Target, a chalcone isomerase domain-containing protein from Asticcacaulis: MTAFAVRAEVPAGVPDGKLVGRGRYSVLGLSIFDASLYAPNGRYDPQKPFALRLDYLKSFNARYIVDHSIAEIRKQGFSDKVKLEEWRQQMSAIFPDIRSGAYIAGVRNADGYAQFIHNGRAIGAIRDTQFTRLFFDIWLGSRTSSKALRAKLLGDA

Starting design, a 63-residue minibinder: MSALEELRQAAQEFFDLVDKLDFTEKNNENIAKGAKILMLIMKNEDDEEILKKGVAELKKIMQ

Predicted starting complex, target first:
Amino acid sequence: MTAFAVRAEVPAGVPDGKLVGRGRYSVLGLSIFDASLYAPNGRYDPQKPFALRLDYLKSFNARYIVDHSIAEIRKQGFSDKVKLEEWRQQMSAIFPDIRSGAYIAGVRNADGYAQFIHNGRAIGAIRDTQFTRLFFDIWLGSRTSSKALRAKLLGDA
Amino acid sequence: MSALEELRQAAQEFFDLVDKLDFTEKNNENIAKGAKILMLIMKNEDDEEILKKGVAELKKIMQ
């Protein structure tokens, strides 16, 4: 049976977390990951807690994930090289290599910081509200490189 | 086969290879190079010369 499995586990740290929306990210027609957005009562507010869970369909090393995240933050118009390098180093200390079938979730917590989970285990946090906004805006912001995925994540598709 | 179809096939082969690789320091360098090539090509997918270059570079990394 083709498992259209609802990923049942809402990441910890989102009170009353419910699914807002879900979509698949593809590059060159190849499926990269399935993304799921969770928020209190299923209502996304960027100023309140939420979680974005990525279930990978391809394998990536941590170096690529970090480099891609930095590139996408820069595409939003952020150019402070000192901050970008600080964030690169912090992400490099936290982000794992990931195999297909594994997941990483980011949680924007009540303090406005980013907390990361890999396959159910907390792997670190970045306590920087500016990073947190720009990082999650990679997929959820109006300047995202993937408007179609954003629409699905926000429940607008 | 069009250049885009050749690139798509090469990208699939690249991801299949990554699934089999140990994440050693050397392999991680090549994985990051390959992923960077795919990212660049996404910005230029209508440019046949860039697509052909991307396929060639990706194949070098996979050898």

The site on the target comprised a hydrophobic stretch from Val27 to Ile32, loops at Lys58–Asn61 and Asp97–Ser100, and a helix bearing Arg63 and Tyr64. The binder met it with two helices and their connecting loop. All structures and outcomes here were computed, and none was measured in a lab.

## Candidate 1: Met39 to Tyr

The bottom line on tyrosine in place of Met39, in binder helix 2, was essentially unchanged predicted binding. Methionine had rested against target Tyr64 and His68. Tyrosine kept His68 and exchanged the Tyr64 contact for a hydrogen bond to target Glu72, apparently an even trade. The starting design remained the baseline.

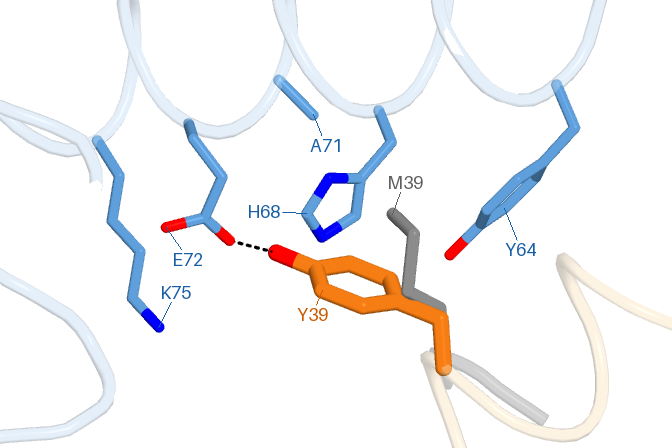
Tyrosine (orange) in place of Met39 (gray), with target residues including Tyr64, His68 and Glu72 in blue. In every panel, a dashed line is a polar contact in that particular model; only those that persist from model to model count as bonds in the text.

## Candidate 2: Met42 to Gly

With glycine in place of Met42 in helix 2, predicted affinity was higher. Methionine had leaned on target Val27, whereas glycine only grazed Val27 and Leu28. Elsewhere, binder Phe23 reached target Phe60, binder Ala32 reached target Tyr64, and binder Asn28 gained a hydrogen bond to target Asn61. Removing bulk may have let the helix settle closer. This candidate became the baseline.

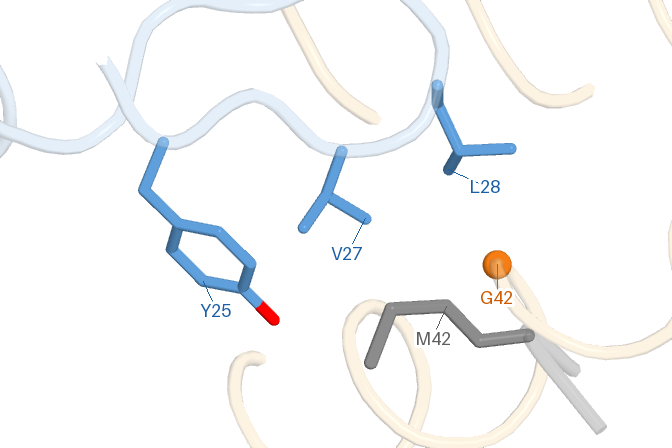
Glycine in place of Met42, with target Tyr25, Val27 and Leu28.

## Candidate 3: Phe23 to Trp

The variant with tryptophan in place of Phe23, in the binder's loop, was predicted to bind less strongly than the baseline. The larger ring kept target Phe60, Asp97 and Arg99 and added Ser59 and Asn61. However, binder Asp19 and Leu21 lost their backbone hydrogen bonds to target Arg99, suggesting that the extra bulk displaced the neighbouring backbone.

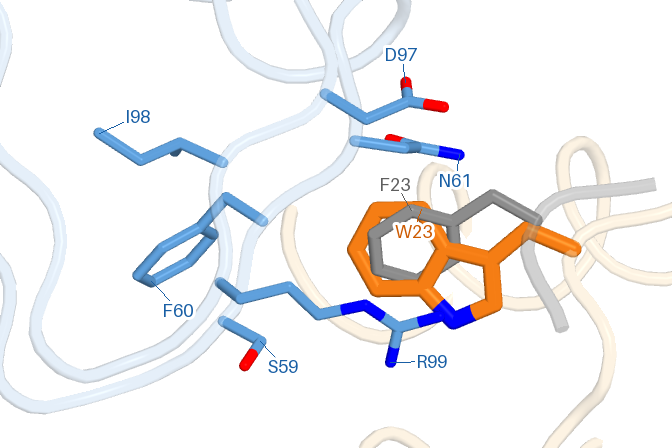
Tryptophan in place of Phe23, with target Ser59–Asn61 and Asp97–Arg99.

## Candidate 4: Gly42 to Val

The modelled complex with valine in place of Gly42 held together less tightly than the baseline. Valine pressed against target Val27 and Leu28, which glycine had only skimmed, and binder Lys43 lost a hydrogen bond to target Ser145. Since methionine and valine both trailed glycine, this spot probably had little room for a side chain.

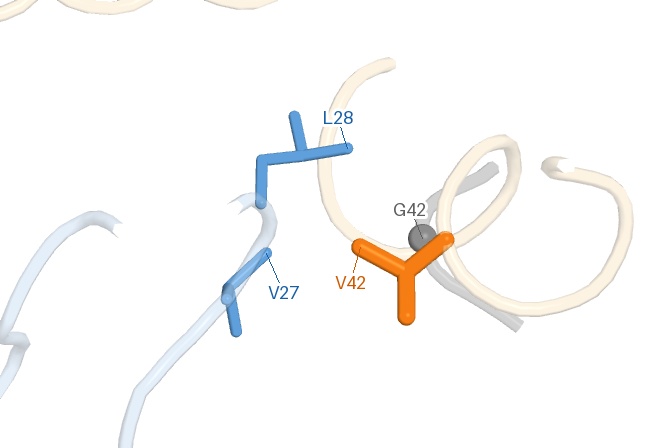
Valine in place of Gly42, with target Val27 and Leu28.

## Candidate 5: Asp19 to Thr

For threonine in place of Asp19, in helix 1, the result was poorer predicted binding. The backbone hydrogen bond to target Arg99 survived, but the bond to target Ser59 disappeared, as did that between binder Lys43 and target Ser145. Threonine's hydroxyl may have lacked the reach of the carboxylate.

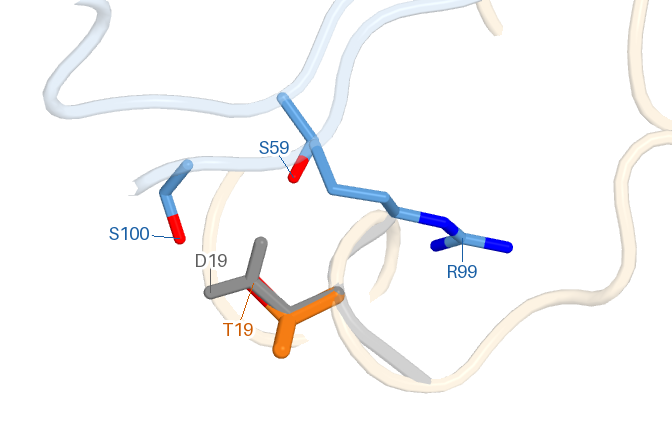
Threonine in place of Asp19, with target Ser59, Arg99 and Ser100.

## Candidate 6: Ala32 to Ser

With serine in place of Ala32 in helix 2, computed affinity was about the same. Alanine had sat against target Arg63 and Tyr64, while serine instead hydrogen-bonded to target Asn61. The polar gain plausibly offset the lost packing, and alanine stayed in the baseline.

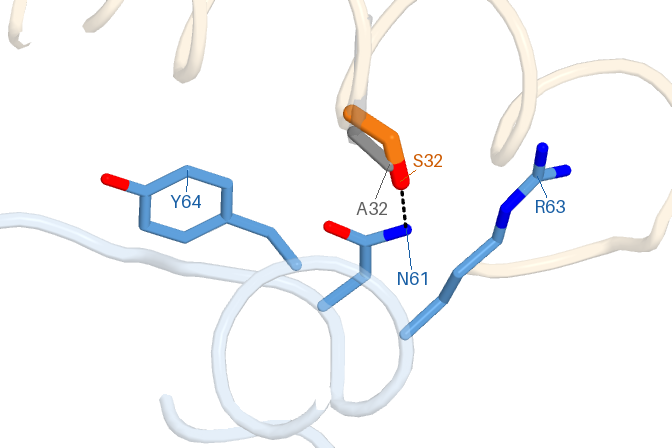
Serine in place of Ala32, with target Asn61, Arg63 and Tyr64.

## Candidate 7: Val18 to His

The variant with histidine in place of Val18, in helix 1, was predicted to bind far less strongly than the baseline. Valine had touched target Ser59 and made a backbone hydrogen bond to target Arg99; histidine held no lasting contact. Binder Phe23 also lost target Phe60, and binder Asn28 and Ile31 lost contacts with target Asn61. The larger, polar ring probably fitted badly enough to unsettle the surrounding interface.

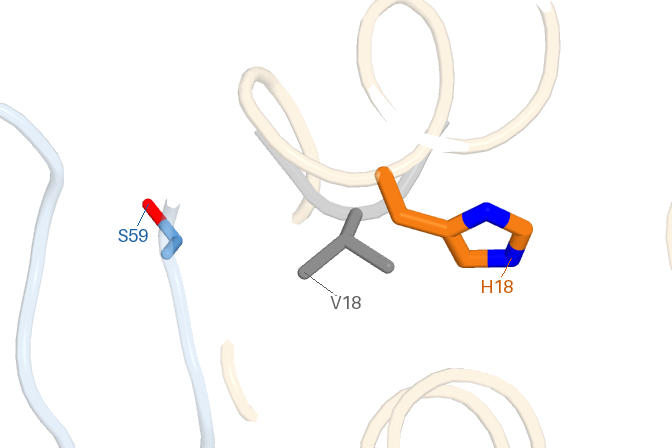
Histidine in place of Val18, with target Ser59.

## Candidate 8: Ala32 to Thr

The modelled complex with threonine in place of Ala32 was tighter than the baseline. Threonine hydrogen-bonded to target Asn61, as serine had, yet kept alanine's packing against target Arg63 and Tyr64, probably through its methyl group. Binder Lys36 also gained a salt bridge to target Asp67. The bond from binder Lys43 to target Ser145 vanished here too, making it a poor explanation for earlier setbacks. Thr32 joined Gly42 in the baseline.

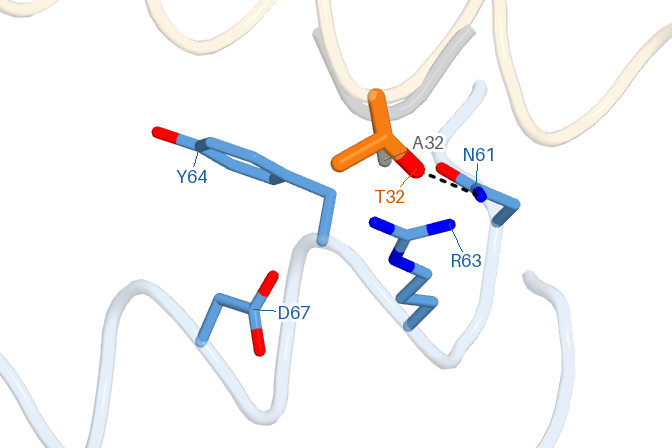
Threonine in place of Ala32, with target Asn61, Arg63, Tyr64 and Asp67.

## Candidate 9: Thr32 to Asp

The verdict on aspartate in place of Thr32 was poorer predicted binding. Aspartate still hydrogen-bonded to target Asn61 and formed a salt bridge with target Arg63, but gave up threonine's packing against Arg63 and Tyr64. Binder Ile31 and Ala35 also came away from target Asn61 and Phe60, respectively. Close fit seemed to matter more here than charge pairing.

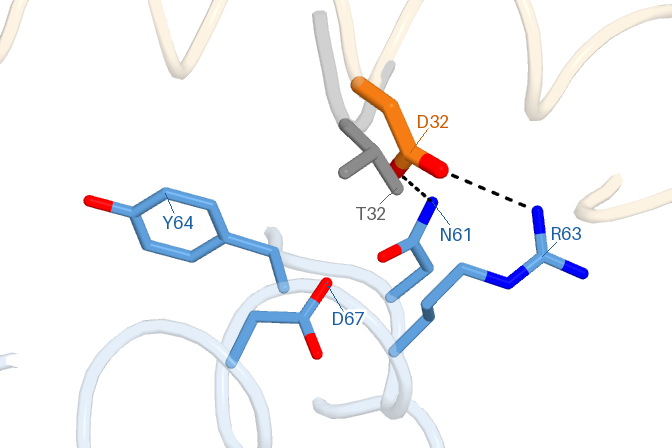
Aspartate in place of Thr32, with target Asn61, Arg63, Tyr64 and Asp67.

## Candidate 10: Phe23 to Leu

With leucine in place of Phe23, predicted affinity was lower. In this baseline, phenylalanine spanned both target loops, touching Phe60, Asn61, Asp97 and Arg99. Leucine reached only Asp97 and Arg99. Together with the tryptophan result, this suggested that a phenyl ring was large enough to bridge the loops without crowding them.

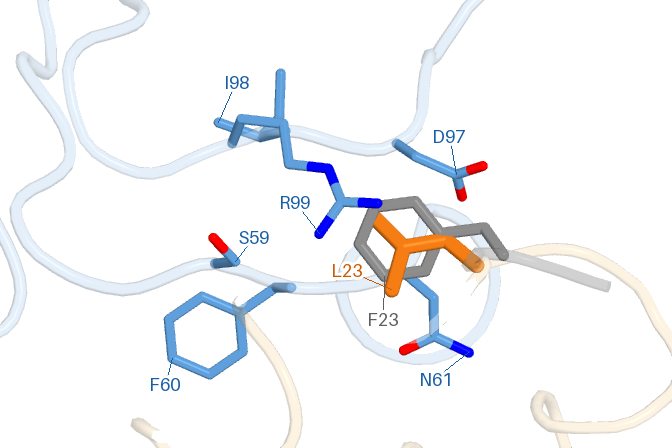
Leucine in place of Phe23, with target Ser59–Asn61 and Asp97–Arg99.

## Candidate 11: Leu7 to Ile

The variant with isoleucine in place of Leu7, in helix 1, was expected to bind about as strongly as the baseline. Both isomers lay against target Leu28, and added contacts with it from binder Arg8 and Ile41 brought no clear benefit. Either hydrophobic shape appeared adequate, and leucine was kept.

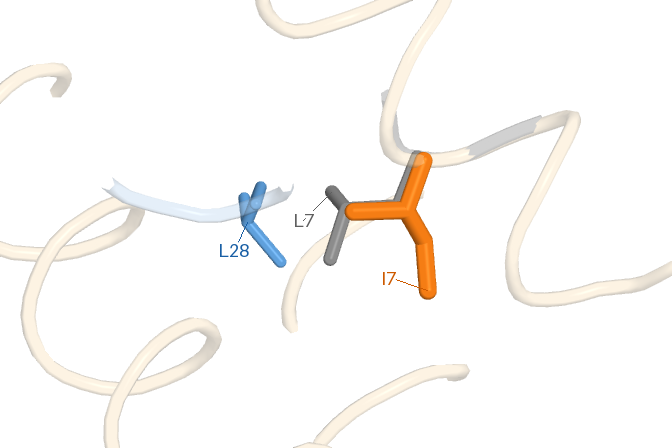
Isoleucine in place of Leu7, with target Leu28.

## Candidate 12: Arg8 to Lys

The modelled complex with lysine in place of Arg8, in helix 1, was about as tight as the baseline. Arginine had hydrogen-bonded to the backbone of target Leu28 and touched target Leu30, while lysine simply lay against Leu28. That hydrogen bond seemed dispensable, although arginine was retained.

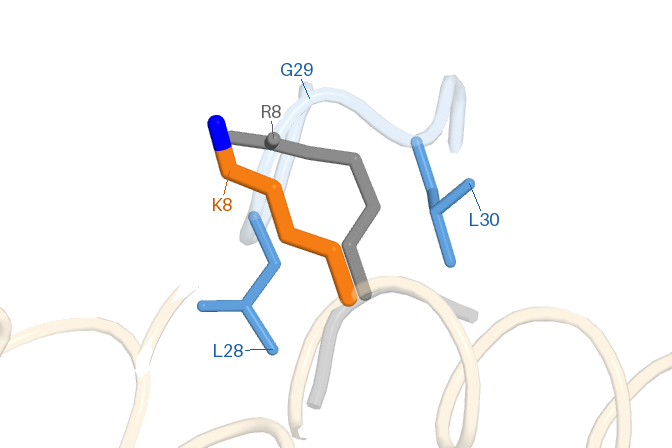
Lysine in place of Arg8, with target Leu28, Gly29 and Leu30.

## Candidate 13: Ile31 to Glu

For glutamate in place of Ile31, in helix 2, the outcome was poorer predicted binding. Packing against target Asn61 gave way to a hydrogen bond with the same residue. That bond may not have repaid the cost of drawing a charged group partly out of water.

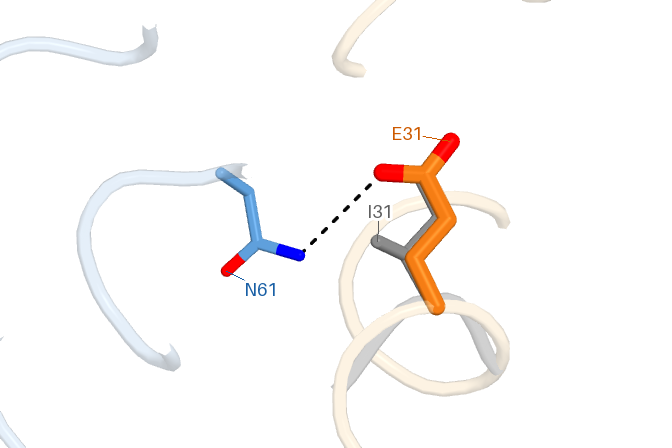
Glutamate in place of Ile31, with target Asn61.

## Candidate 14: Gln12 to Arg

With arginine in place of Gln12 in helix 1, computed affinity was roughly unchanged. Glutamine had only brushed target Leu30 and Lys58, whereas arginine settled against Leu30. Restraining a long, flexible side chain may have offset the added contact, and glutamine stayed.

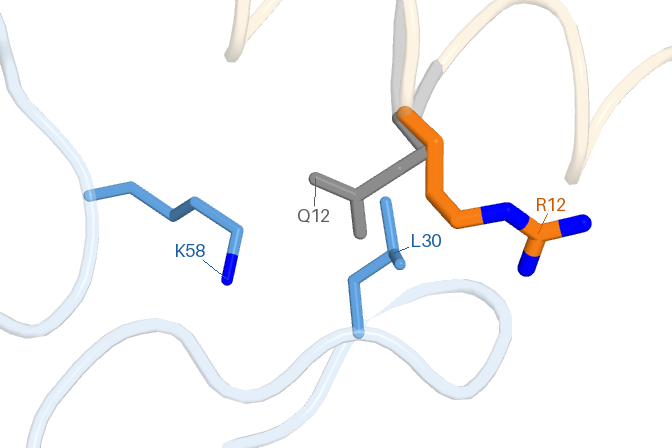
Arginine in place of Gln12, with target Leu30 and Lys58.

## Candidate 15: Ala35 to Trp

The variant with tryptophan in place of Ala35, in helix 2, was predicted to bind about as strongly as the baseline. Tryptophan kept alanine's contacts with target Phe60 and Tyr64, added Ile32 and Lys58, and hydrogen-bonded to the backbone of target Ser59. Binder Phe15, however, lost target Ile32 and Phe60, so one ring apparently just displaced another. Alanine was kept.

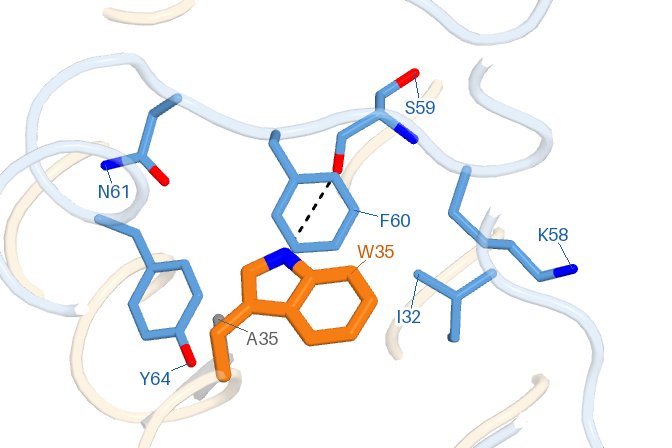
Tryptophan in place of Ala35, with target Ile32, Lys58–Asn61 and Tyr64.

## Candidate 16: Phe15 to Gln

The modelled complex with glutamine in place of Phe15, in helix 1, was looser than the baseline. Phenylalanine had covered target Leu30, Ile32, Lys58 and Phe60, of which glutamine retained only Lys58. Binder Arg8 also lost its hydrogen bond to target Leu28. A polar amide was probably a poor match for this largely hydrophobic patch.

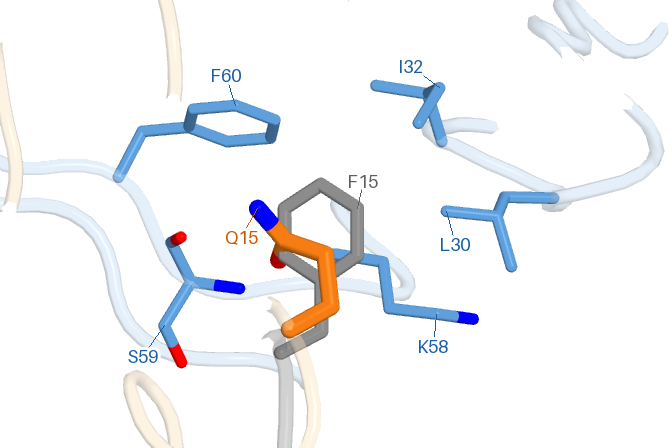
Glutamine in place of Phe15, with target Leu30, Ile32 and Lys58–Phe60.

## Candidate 17: Ile41 to Ala

The bottom line on alanine in place of Ile41, in helix 2, was improved predicted binding. Isoleucine had made no consistent contact with the target. Alanine just grazed target Leu28, and binder Arg8 gained packing against that residue, as it also had in candidates that did not improve. The contacts therefore did not explain the gain. Ala41 was carried forward.

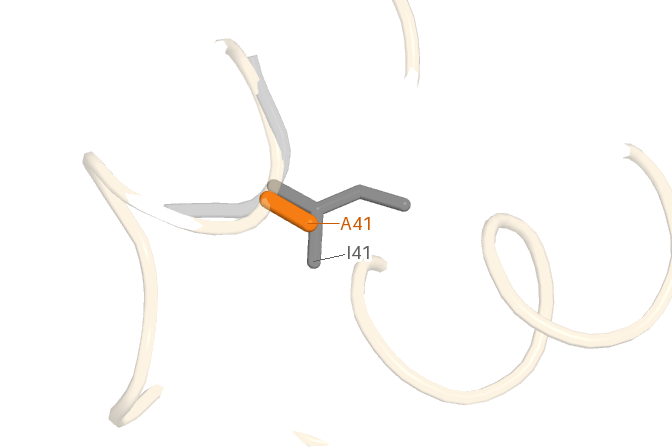
Alanine in place of Ile41, with no target residue near enough to be drawn.

## The resulting design

The best design overall combined Thr32, Ala41 and Gly42. Its interface was modelled with confidence, and its predicted binding was far better than that of the starting design.

Final sequence: MSALEELRQAAQEFFDLVDKLDFTEKNNENITKGAKILMLAGKNEDDEEILKKGVAELKKIMQ

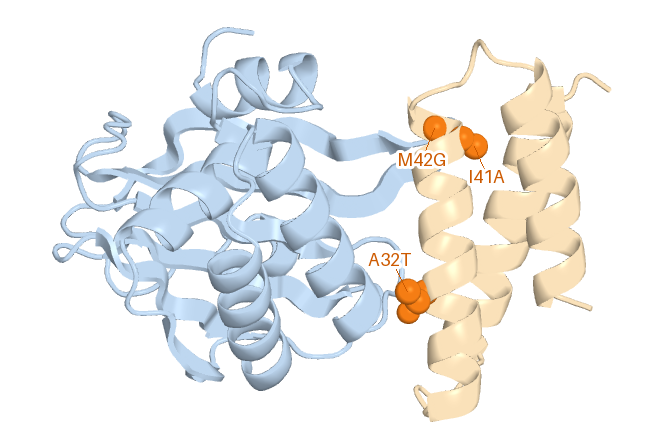
The whole final complex, with the target pale blue, the binder pale orange and side chains that differ from the start as orange spheres.

## What the target wants from a binder

In helix 1 and the loop, the predictions favored phenylalanine at binder position 15 over the target's hydrophobic patch, compact valine at 18 and hydrogen-bonding aspartate at 19 beside target Ser59, and phenylalanine at 23 bridging the target loops. In helix 2, they favored nonpolar isoleucine at 31 and threonine at 32, which both hydrogen-bonded and packed. Small residues did best near target Leu28, namely alanine at 41 and glycine at 42.

Binder positions 7, 8, 12, 35 and 39 each tolerated the one alternative tried. The predictions argued against histidine at 18 above all, and also against glutamine at 15, threonine at 19, tryptophan or leucine at 23, acidic side chains at 31 or 32, and bulk at 42.